The target is a bacterial phospholipid-binding protein of the PBP family.

Target sequence: MRKAGLILAMLGLSVSLSRAQTFTLKSKDLGGQATIKQVFNGFGCKGENISPQLSWENAPAQTKSFVVTVYDPDAPTGSGWWHWLVFDIPANVNELKSGAGDILKNLIPQGAVQSKTDFGSYGYGGPCPPEGDDFHRYVFTIHALKVEKLGLDKNANPALVGFYLKQNTIAKASVIAYYKR

Starting minibinder: EEDEIKPIDLEEFKEKVRKEVDEEDLKYFDEVFEYYKKQYEKMGGKMTYKEFRDNIRTALSNIKKYFPQ

Predicted structure:
């Protein structure tokens, strides 16, 4: 009957290791609220429009590619606001550097695509919630996909990208930055 | 052709697209156009006429939903 105690100890250790292996997204540049560095530059907003650093770890072993999205579900549009979409990120990549959302900086991984946002432009467009609104949630999400390519080009609208993400995502993790002006 | 990457006369383009925009959307037209002009220049002019026009139309449609006043 002492063998049952050893099995429980091994199971306890196994549970602890499993929690440490959870798919996780983090950022050196986000502390829970967006700063002027991430805020959009346009439409009355005077931010620097710098995409935050994003890093992820513990993706499922069968991951074939990643997608990064930034989505505001609180935008008063009836369908939110997609601020950034980066798909076809190779499975061996685990970071996007600060400023990667600027298409001129060549900071996204080779083979990855920055597709059209709800701004109608390519690359990162930061928070710019209407004056007088309460805090908006800016949801930064890493998606681990079971396919290498979504089969879409840079001009796919955000809703179509979202539809393909739902079909192919095997894990995801998010961080939220709040902002209001 | 609209699907080809070729030099775009930005003033002619602006005037053509302005005429296609509903009166209620003109409020933001100049700001949206200026933003996309910068995007076009950052891309080295590597944006088709159709892409440029469609991106502006998308932005105007979305922005009036975002800022409904």
């Amino acid at each position: 009957m002492r063998k049952a105690g050893l099995i429980l100890a091994m199971l306890g250790l196994s549970v602890s290791l499993s929690r440490a292996q959870t798919f996780t997204l983090k950022s050196k540049d986000l502390g829970g609220q967006a700063t002027i560095k991430q805020v959009f530059n346009g439409f009355g907003c005077k931010g620097e429009n710098i995409s935050p650093q994003l890093s992820w770890e513990n993706a499922p072993a069968q991951t074939k590619s990643f997608v990064v999205t930034v989505y505001d579900p609180d935008a008063p549009t009836g369908s939110g606001w997609w601020h950034w979409l980066v798909f076809d990120i190779p499975a061996n990549v685990n970071e996007l550097k600060s400023g990667a959302g600027d298409i001129l900086k060549n900071l996204i991984p080779q083979g990855a695509v920055q597709s059209k946002t709800d701004f109608g432009s390519y690359g990162y467009g930061g928070p710019c919630p209407p004056e007088g609104d309460d805090f908006h949630r800016y949801v930064f999400t890493i998606h681990a996909l079971k396919v290498e390519k979504l089969g879409l080009d840079k001009n796919a609208n955000p809703a179509l990208v979202g539809f393909y993400l739902k079909q192919n995502t095997i894990a995801k993790a998010s961080v939220i930055a709040y902002y209001k002006r | 052709e609209e699907d080809e990457i070729k030099p775009i006369d930005l003033e002619e383009f602006k005037e053509k697209v302005r005429k296609e925009v509903d009166e209620e959307d003109l409020k933001y037209f100049d700001e949206v156009f200026e933003y996309y002009k910068k995007q076009y220049e950052k891309m080295g002019g590597k944006m088709t006429y159709k892409e440029f026009r469609d991106n502006i139309r998308t932005a105007l449609s979305n922005i009036k939903k975002y800022f409904p006043q």

All structures and binding effects here are computed rather than measured, and they may be mistaken.

## Round 1: Position 67

What happens if the binder's phenylalanine 67, in the loop after helix 3, changes to tyrosine?

Result: Computed binding stays about level, and the starting design remains the parent. Phe67 rests against the target's Pro130. Tyrosine keeps that contact, reaches Phe43 and uses its hydroxyl to hydrogen-bond to the Cys128 backbone, yet these additions bring no clear gain.

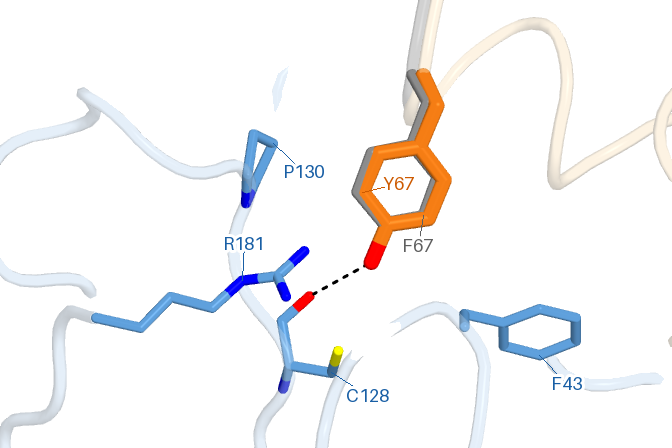
Phenylalanine 67 to tyrosine near Phe43, Cys128 and Pro130, with the old side chain gray, the new one orange and target residues blue. Throughout, dashed lines are the polar contacts of just the one model drawn; the description keeps to bonds found in a majority of the models.

## Round 2: Position 42

How does the binder fare with lysine 42 to isoleucine, in helix 2?

Result: It comes out behind in the prediction, and the mutation is dropped. Lys42 lies against the target's Leu104, which might seem a good partner for isoleucine. The mutant cannot be placed reliably, however, so its contacts offer no explanation.

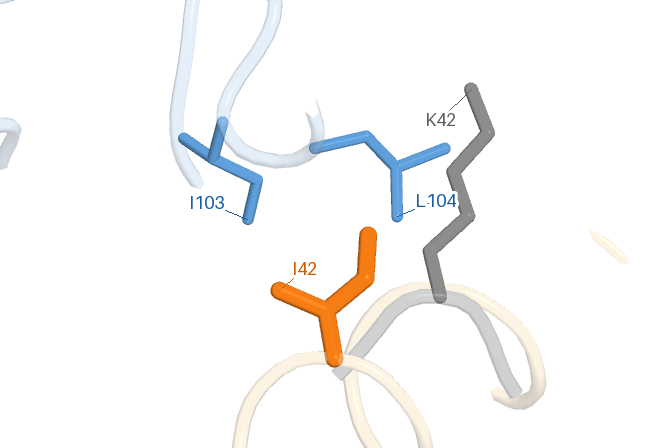
Lysine 42 to isoleucine, with the target's Ile103 and Leu104.

## Round 3: Position 36

What about tyrosine 36 to glutamine, also in helix 2?

Result: Computed binding goes up sharply, and this design becomes the parent. Tyr36 lies over the target's Gly120 and Ser121 and hydrogen-bonds to the backbone from Phe119 to Ser121. The slimmer glutamine keeps only the bonds to Phe119 and Gly120, and the binder's Asn55 loses its bond to Gly120.

Meanwhile the binder's Gln39 settles against Ser121 and Tyr122, bonding to the Tyr122 backbone. Removing the ring may let the helix sit better along this target loop.

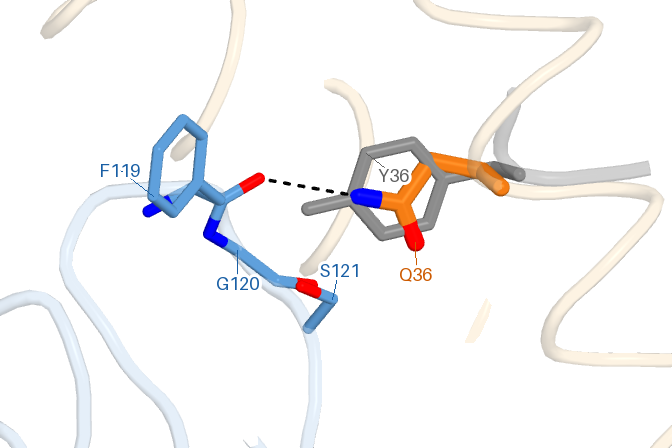
Tyrosine 36 to glutamine beside the target's Phe119, Gly120 and Ser121.

## Round 4: Positions 28, 62 and 65

What follows from combining tyrosine 28 to isoleucine in helix 2 with asparagine 62 to tyrosine and lysine 65 to valine in helix 3?

Result: The predicted effect is strongly negative, so the parent stays. Ile28 only grazes the target's Phe43, which Tyr28 lies against. Tyr62 still meets Trp81 and Asp118 but lacks asparagine's bond to the Asp118 backbone, and the short Val65 loses Thr77.

The binder's Glu31 and Tyr66 also lose hydrogen bonds to the target backbone. With losses so widespread, no single mutation can be blamed.

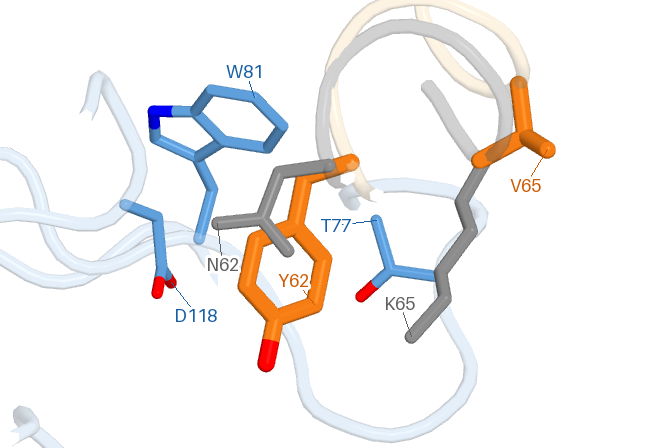
Asparagine 62 to tyrosine and lysine 65 to valine, with the target's Thr77, Trp81 and Asp118.

## Round 5: Position 47

Between helices 2 and 3, what does methionine 47 to arginine do?

Result: The design is less likely to bind, by the model, and is set aside. Both side chains merely brush the target's Tyr122. The binder's Glu51 gains contact with Asn155, but its Gln39 no longer lies against Tyr122. A charged group may disturb the packing around that ring.

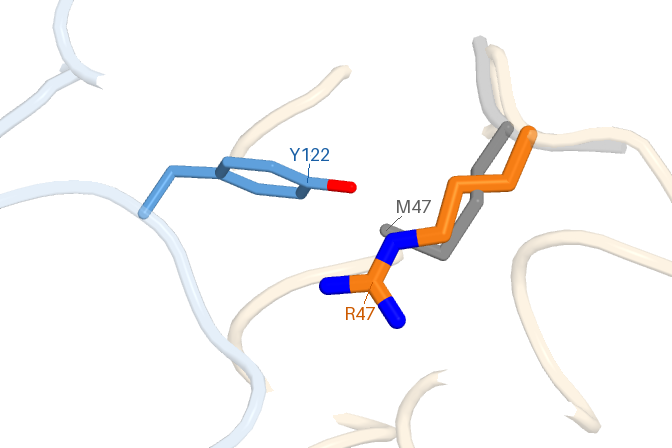
Methionine 47 to arginine near the target's Tyr122.

## Round 6: Position 67

With Gln36 now in the parent, how does phenylalanine 67 to tyrosine fare?

Result: The prediction hardly moves, and the parent is unchanged. Here Phe67 already touches the target's Phe43 and Pro130, so tyrosine adds only the bond to the Cys128 backbone. That bond may just repay the cost of taking a hydroxyl out of water.

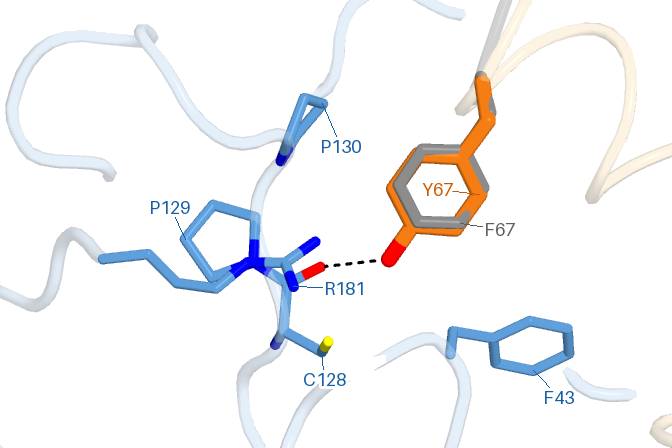
Phenylalanine 67 to tyrosine among the target's Phe43, Cys128, Pro129 and Pro130.

## Round 7: Positions 36, 43 and 52

Suppose helix 2 takes glutamine 36 to proline and methionine 43 to leucine, while helix 3 takes phenylalanine 52 to leucine. Which way does the prediction go?

Result: Computed binding goes down, and none is kept. Proline cannot make glutamine's bonds to the target's Phe119 and Gly120, and it tends to distort helices. Leu43 keeps methionine's contact with Ile103 but loses Tyr122. Neither residue at binder position 52 makes lasting contact with the target.

The binder's Lys42 also leaves Ile103, and its Ile63 leaves Trp81. Proline is a plausible culprit, though it is not tested alone.

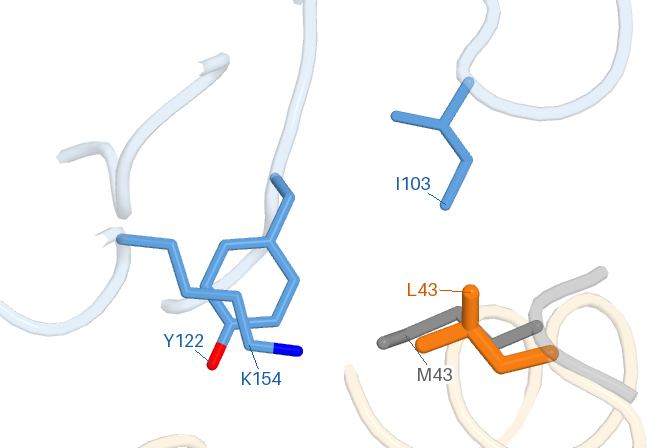
Methionine 43 to leucine, with the target's Ile103 and Tyr122.

## Round 8: Positions 47, 59 and 67

What comes of methionine 47 to leucine, alanine 59 to phenylalanine in helix 3, and phenylalanine 67 to tyrosine together?

Result: The combination comes out ahead in the prediction, and all three mutations pass into the new parent. Leu47 sits against the target's Tyr122, which methionine only skims. Where the tiny Ala59 scarcely reaches the target, Phe59 meets an aromatic cluster of Phe43, Trp81 and Phe119. Tyr67 again bonds to the Cys128 backbone.

The binder's Asn55 regains its Gly120 bond and touches Tyr122, while Gln39 loses Tyr122 and Val32 loses Phe43. Since Tyr67 alone changes little, better hydrophobic filling at 47, 59 or both is the likely source of the gain.

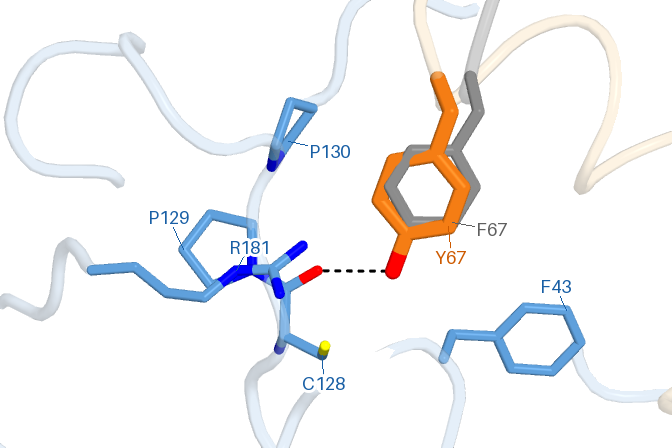
Phenylalanine 67 to tyrosine, with the target's Phe43, Cys128 and Pro130.

## Round 9: Position 28

Does tyrosine 28 to phenylalanine, in helix 2, make a difference?

Result: The predicted effect is neutral, and the parent keeps tyrosine. Either ring lies against the target's Phe43, which suggests that the hydroxyl contributes little.

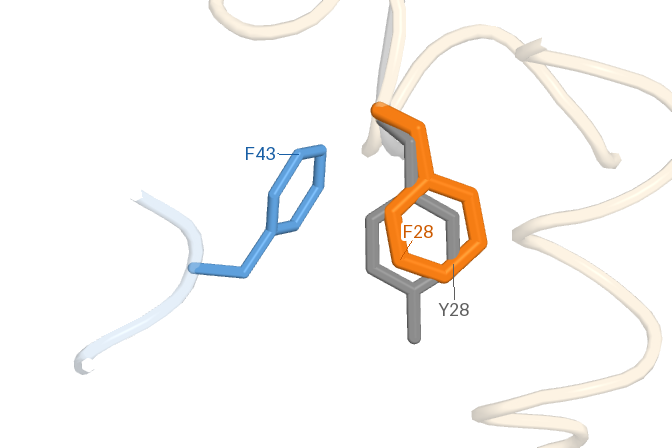
Tyrosine 28 to phenylalanine beside the target's Phe43.

## Round 10: Position 62

What is the effect of asparagine 62 to phenylalanine, in helix 3?

Result: By the model, binding becomes less likely, so asparagine stays. Asn62 touches the target's Trp81 and hydrogen-bonds to both the backbone and side chain of Asp118. Phenylalanine still touches both residues and adds Thr77, but cannot form those bonds.

Even a new bond from the binder's Thr58 to Lys116 does not compensate. Asp118 seems to favor a small polar partner, which also fits Tyr62 in round 4.

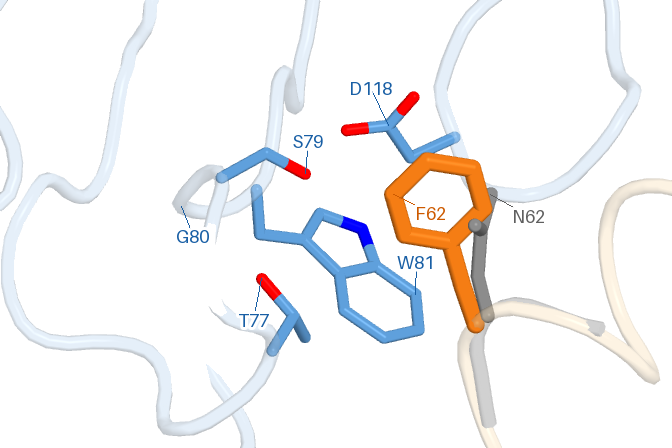
Asparagine 62 to phenylalanine near the target's Thr77, Trp81 and Asp118.

## Round 11: Position 55

Earlier in the same helix, how does asparagine 55 to tyrosine turn out?

Result: It falls behind the parent in the prediction and is discarded. Asn55 hydrogen-bonds to the target's Lys116, Tyr122 and Gly120 backbone. Tyrosine covers more of this loop but retains only the Tyr122 bond.

The binder's Tyr35 also loses Ser121, and its Gln36 trades the Gly120 bond for one to Ser121. The ring probably crowds a polar network that the compact amide fits.

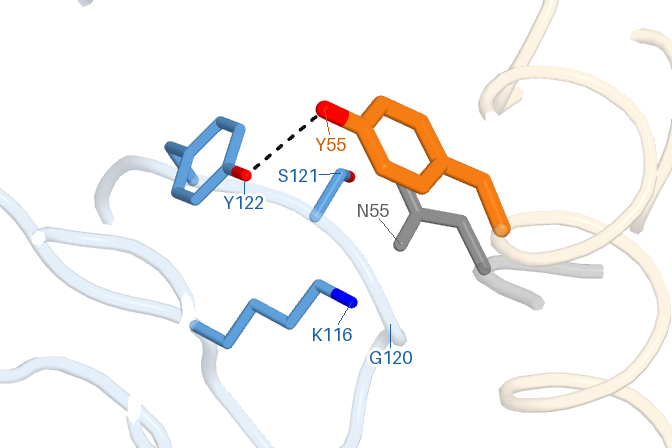
Asparagine 55 to tyrosine, with the target's Lys116, Gly120, Ser121 and Tyr122.

## Round 12: Positions 47, 59 and 67

What if leucine 47 to phenylalanine, phenylalanine 59 to histidine and tyrosine 67 to phenylalanine are made at once?

Result: The predicted effect is negative, and the parent stands. Phe47 keeps contact with the target's Tyr122, though the binder's Met43 loses it. His59 holds on to Phe43 and Phe119 and gains a bond to the Phe119 backbone, but loses Trp81. Phe67 gives up the Cys128 bond.

The binder's Lys42 also loses a salt bridge to Asp102. As the swap at 67 matters little alone, suspicion falls on polar histidine in the aromatic cluster or extra bulk at 47.

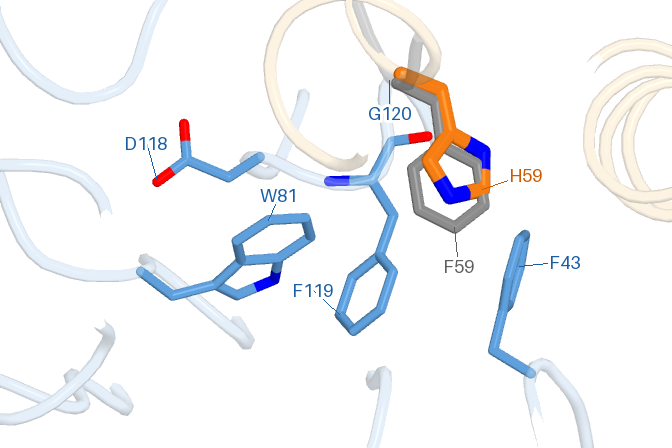
Phenylalanine 59 to histidine among the target's Phe43, Trp81 and Phe119.

## Round 13: Positions 25, 39 and 59

How do aspartate 25 to glutamate and glutamine 39 to glutamate, both in helix 2, fare alongside phenylalanine 59 to leucine?

Result: Computed binding is roughly unchanged, and the parent is retained. Binder position 25 stays clear of the target, and Glu39 touches Ser121 as glutamine does. Leu59 reaches Phe43, Trp81 and Phe119, suggesting that a nonpolar side chain can serve here without being aromatic.

The salt bridge from the binder's Lys42 disappears again, so its loss is unlikely to explain round 12 by itself.

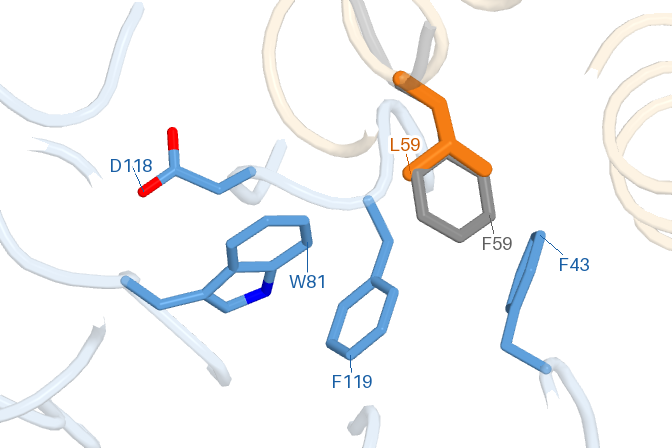
Phenylalanine 59 to leucine among the target's Phe43, Trp81 and Phe119.

## Round 14: Position 31

What does glutamate 31 to threonine do in helix 2?

Result: The design is about as likely to bind, by the model, so glutamate remains. Threonine keeps the contact with the target's Phe43 but loses the hydrogen bond to its backbone, which appears dispensable.

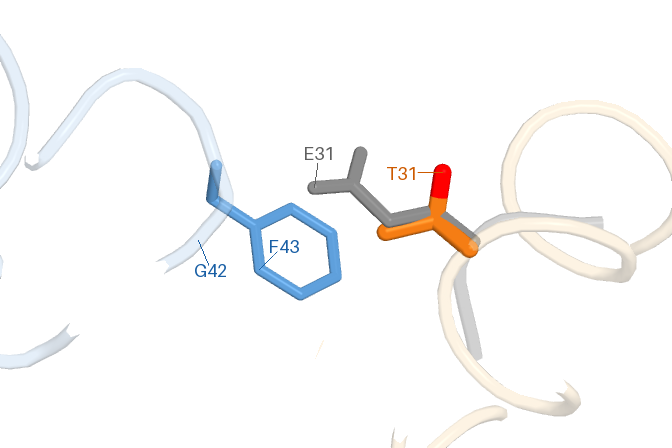
Glutamate 31 to threonine beside the target's Gly42 and Phe43.

## Round 15: Position 66

At the end of helix 3, what follows from tyrosine 66 to isoleucine?

Result: The two designs come out about even in the prediction, and the parent holds. Isoleucine keeps the target's Pro76, Thr77, Trp81 and Pro130 while giving up Ala75, Cys128 and Pro129. The central hydrophobic contacts may suffice, or a new bond from the binder's Thr58 to Lys116 may offset the loss.

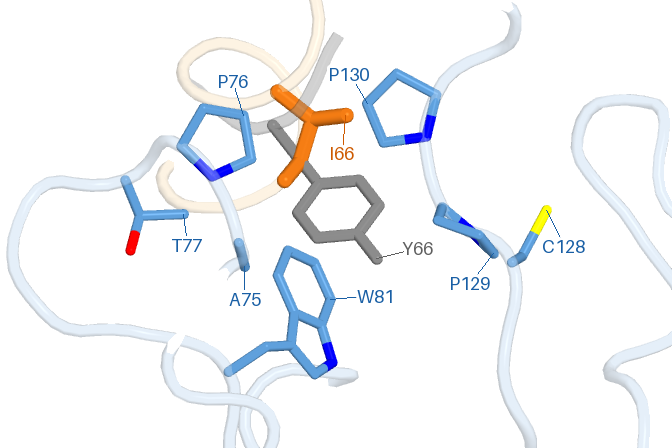
Tyrosine 66 to isoleucine, with the target's Pro76, Thr77, Trp81 and Pro130.

## What the predictions favor

The best design comes from round 8 and carries tyrosine 36 to glutamine, methionine 47 to leucine, alanine 59 to phenylalanine and phenylalanine 67 to tyrosine. It is far ahead of the start in the prediction, with a confidently modelled interface.

Final sequence: EEDEIKPIDLEEFKEKVRKEVDEEDLKYFDEVFEYQKKQYEKMGGKLTYKEFRDNIRTFLSNIKKYYPQ

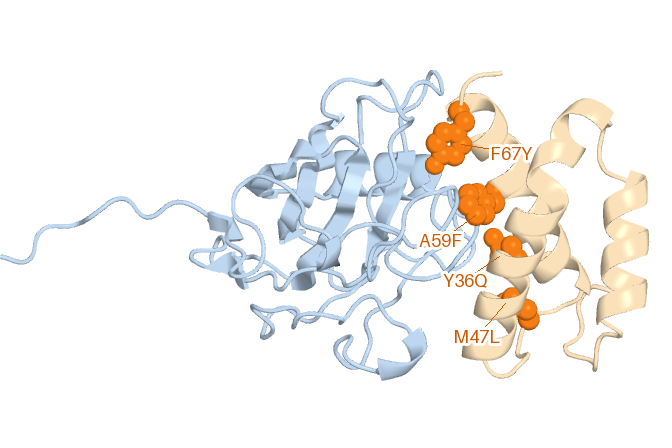
The final complex, with the target pale blue, the binder pale orange and the mutated side chains as orange spheres.

Along the target's loop from Lys116 to Tyr122, the predictions favor compact amides on the binder: Gln36, Asn55 and Asn62. Aromatic rings fare worse at all three positions, even when they cover more surface.

On the target's hydrophobic patches, they favor nonpolar partners: phenylalanine or probably leucine at binder position 59 for Phe43, Trp81 and Phe119, and Met43 and Leu47 near Tyr122. Binder positions 28 and 67 accept either phenylalanine or tyrosine, 66 accepts tyrosine or isoleucine, and 31 tolerates threonine.

The predictions argue against isoleucine at 42 and arginine at 47. With less certainty, because they appear only in combinations, they also argue against proline at 36, histidine at 59, and isoleucine at 28 or valine at 65.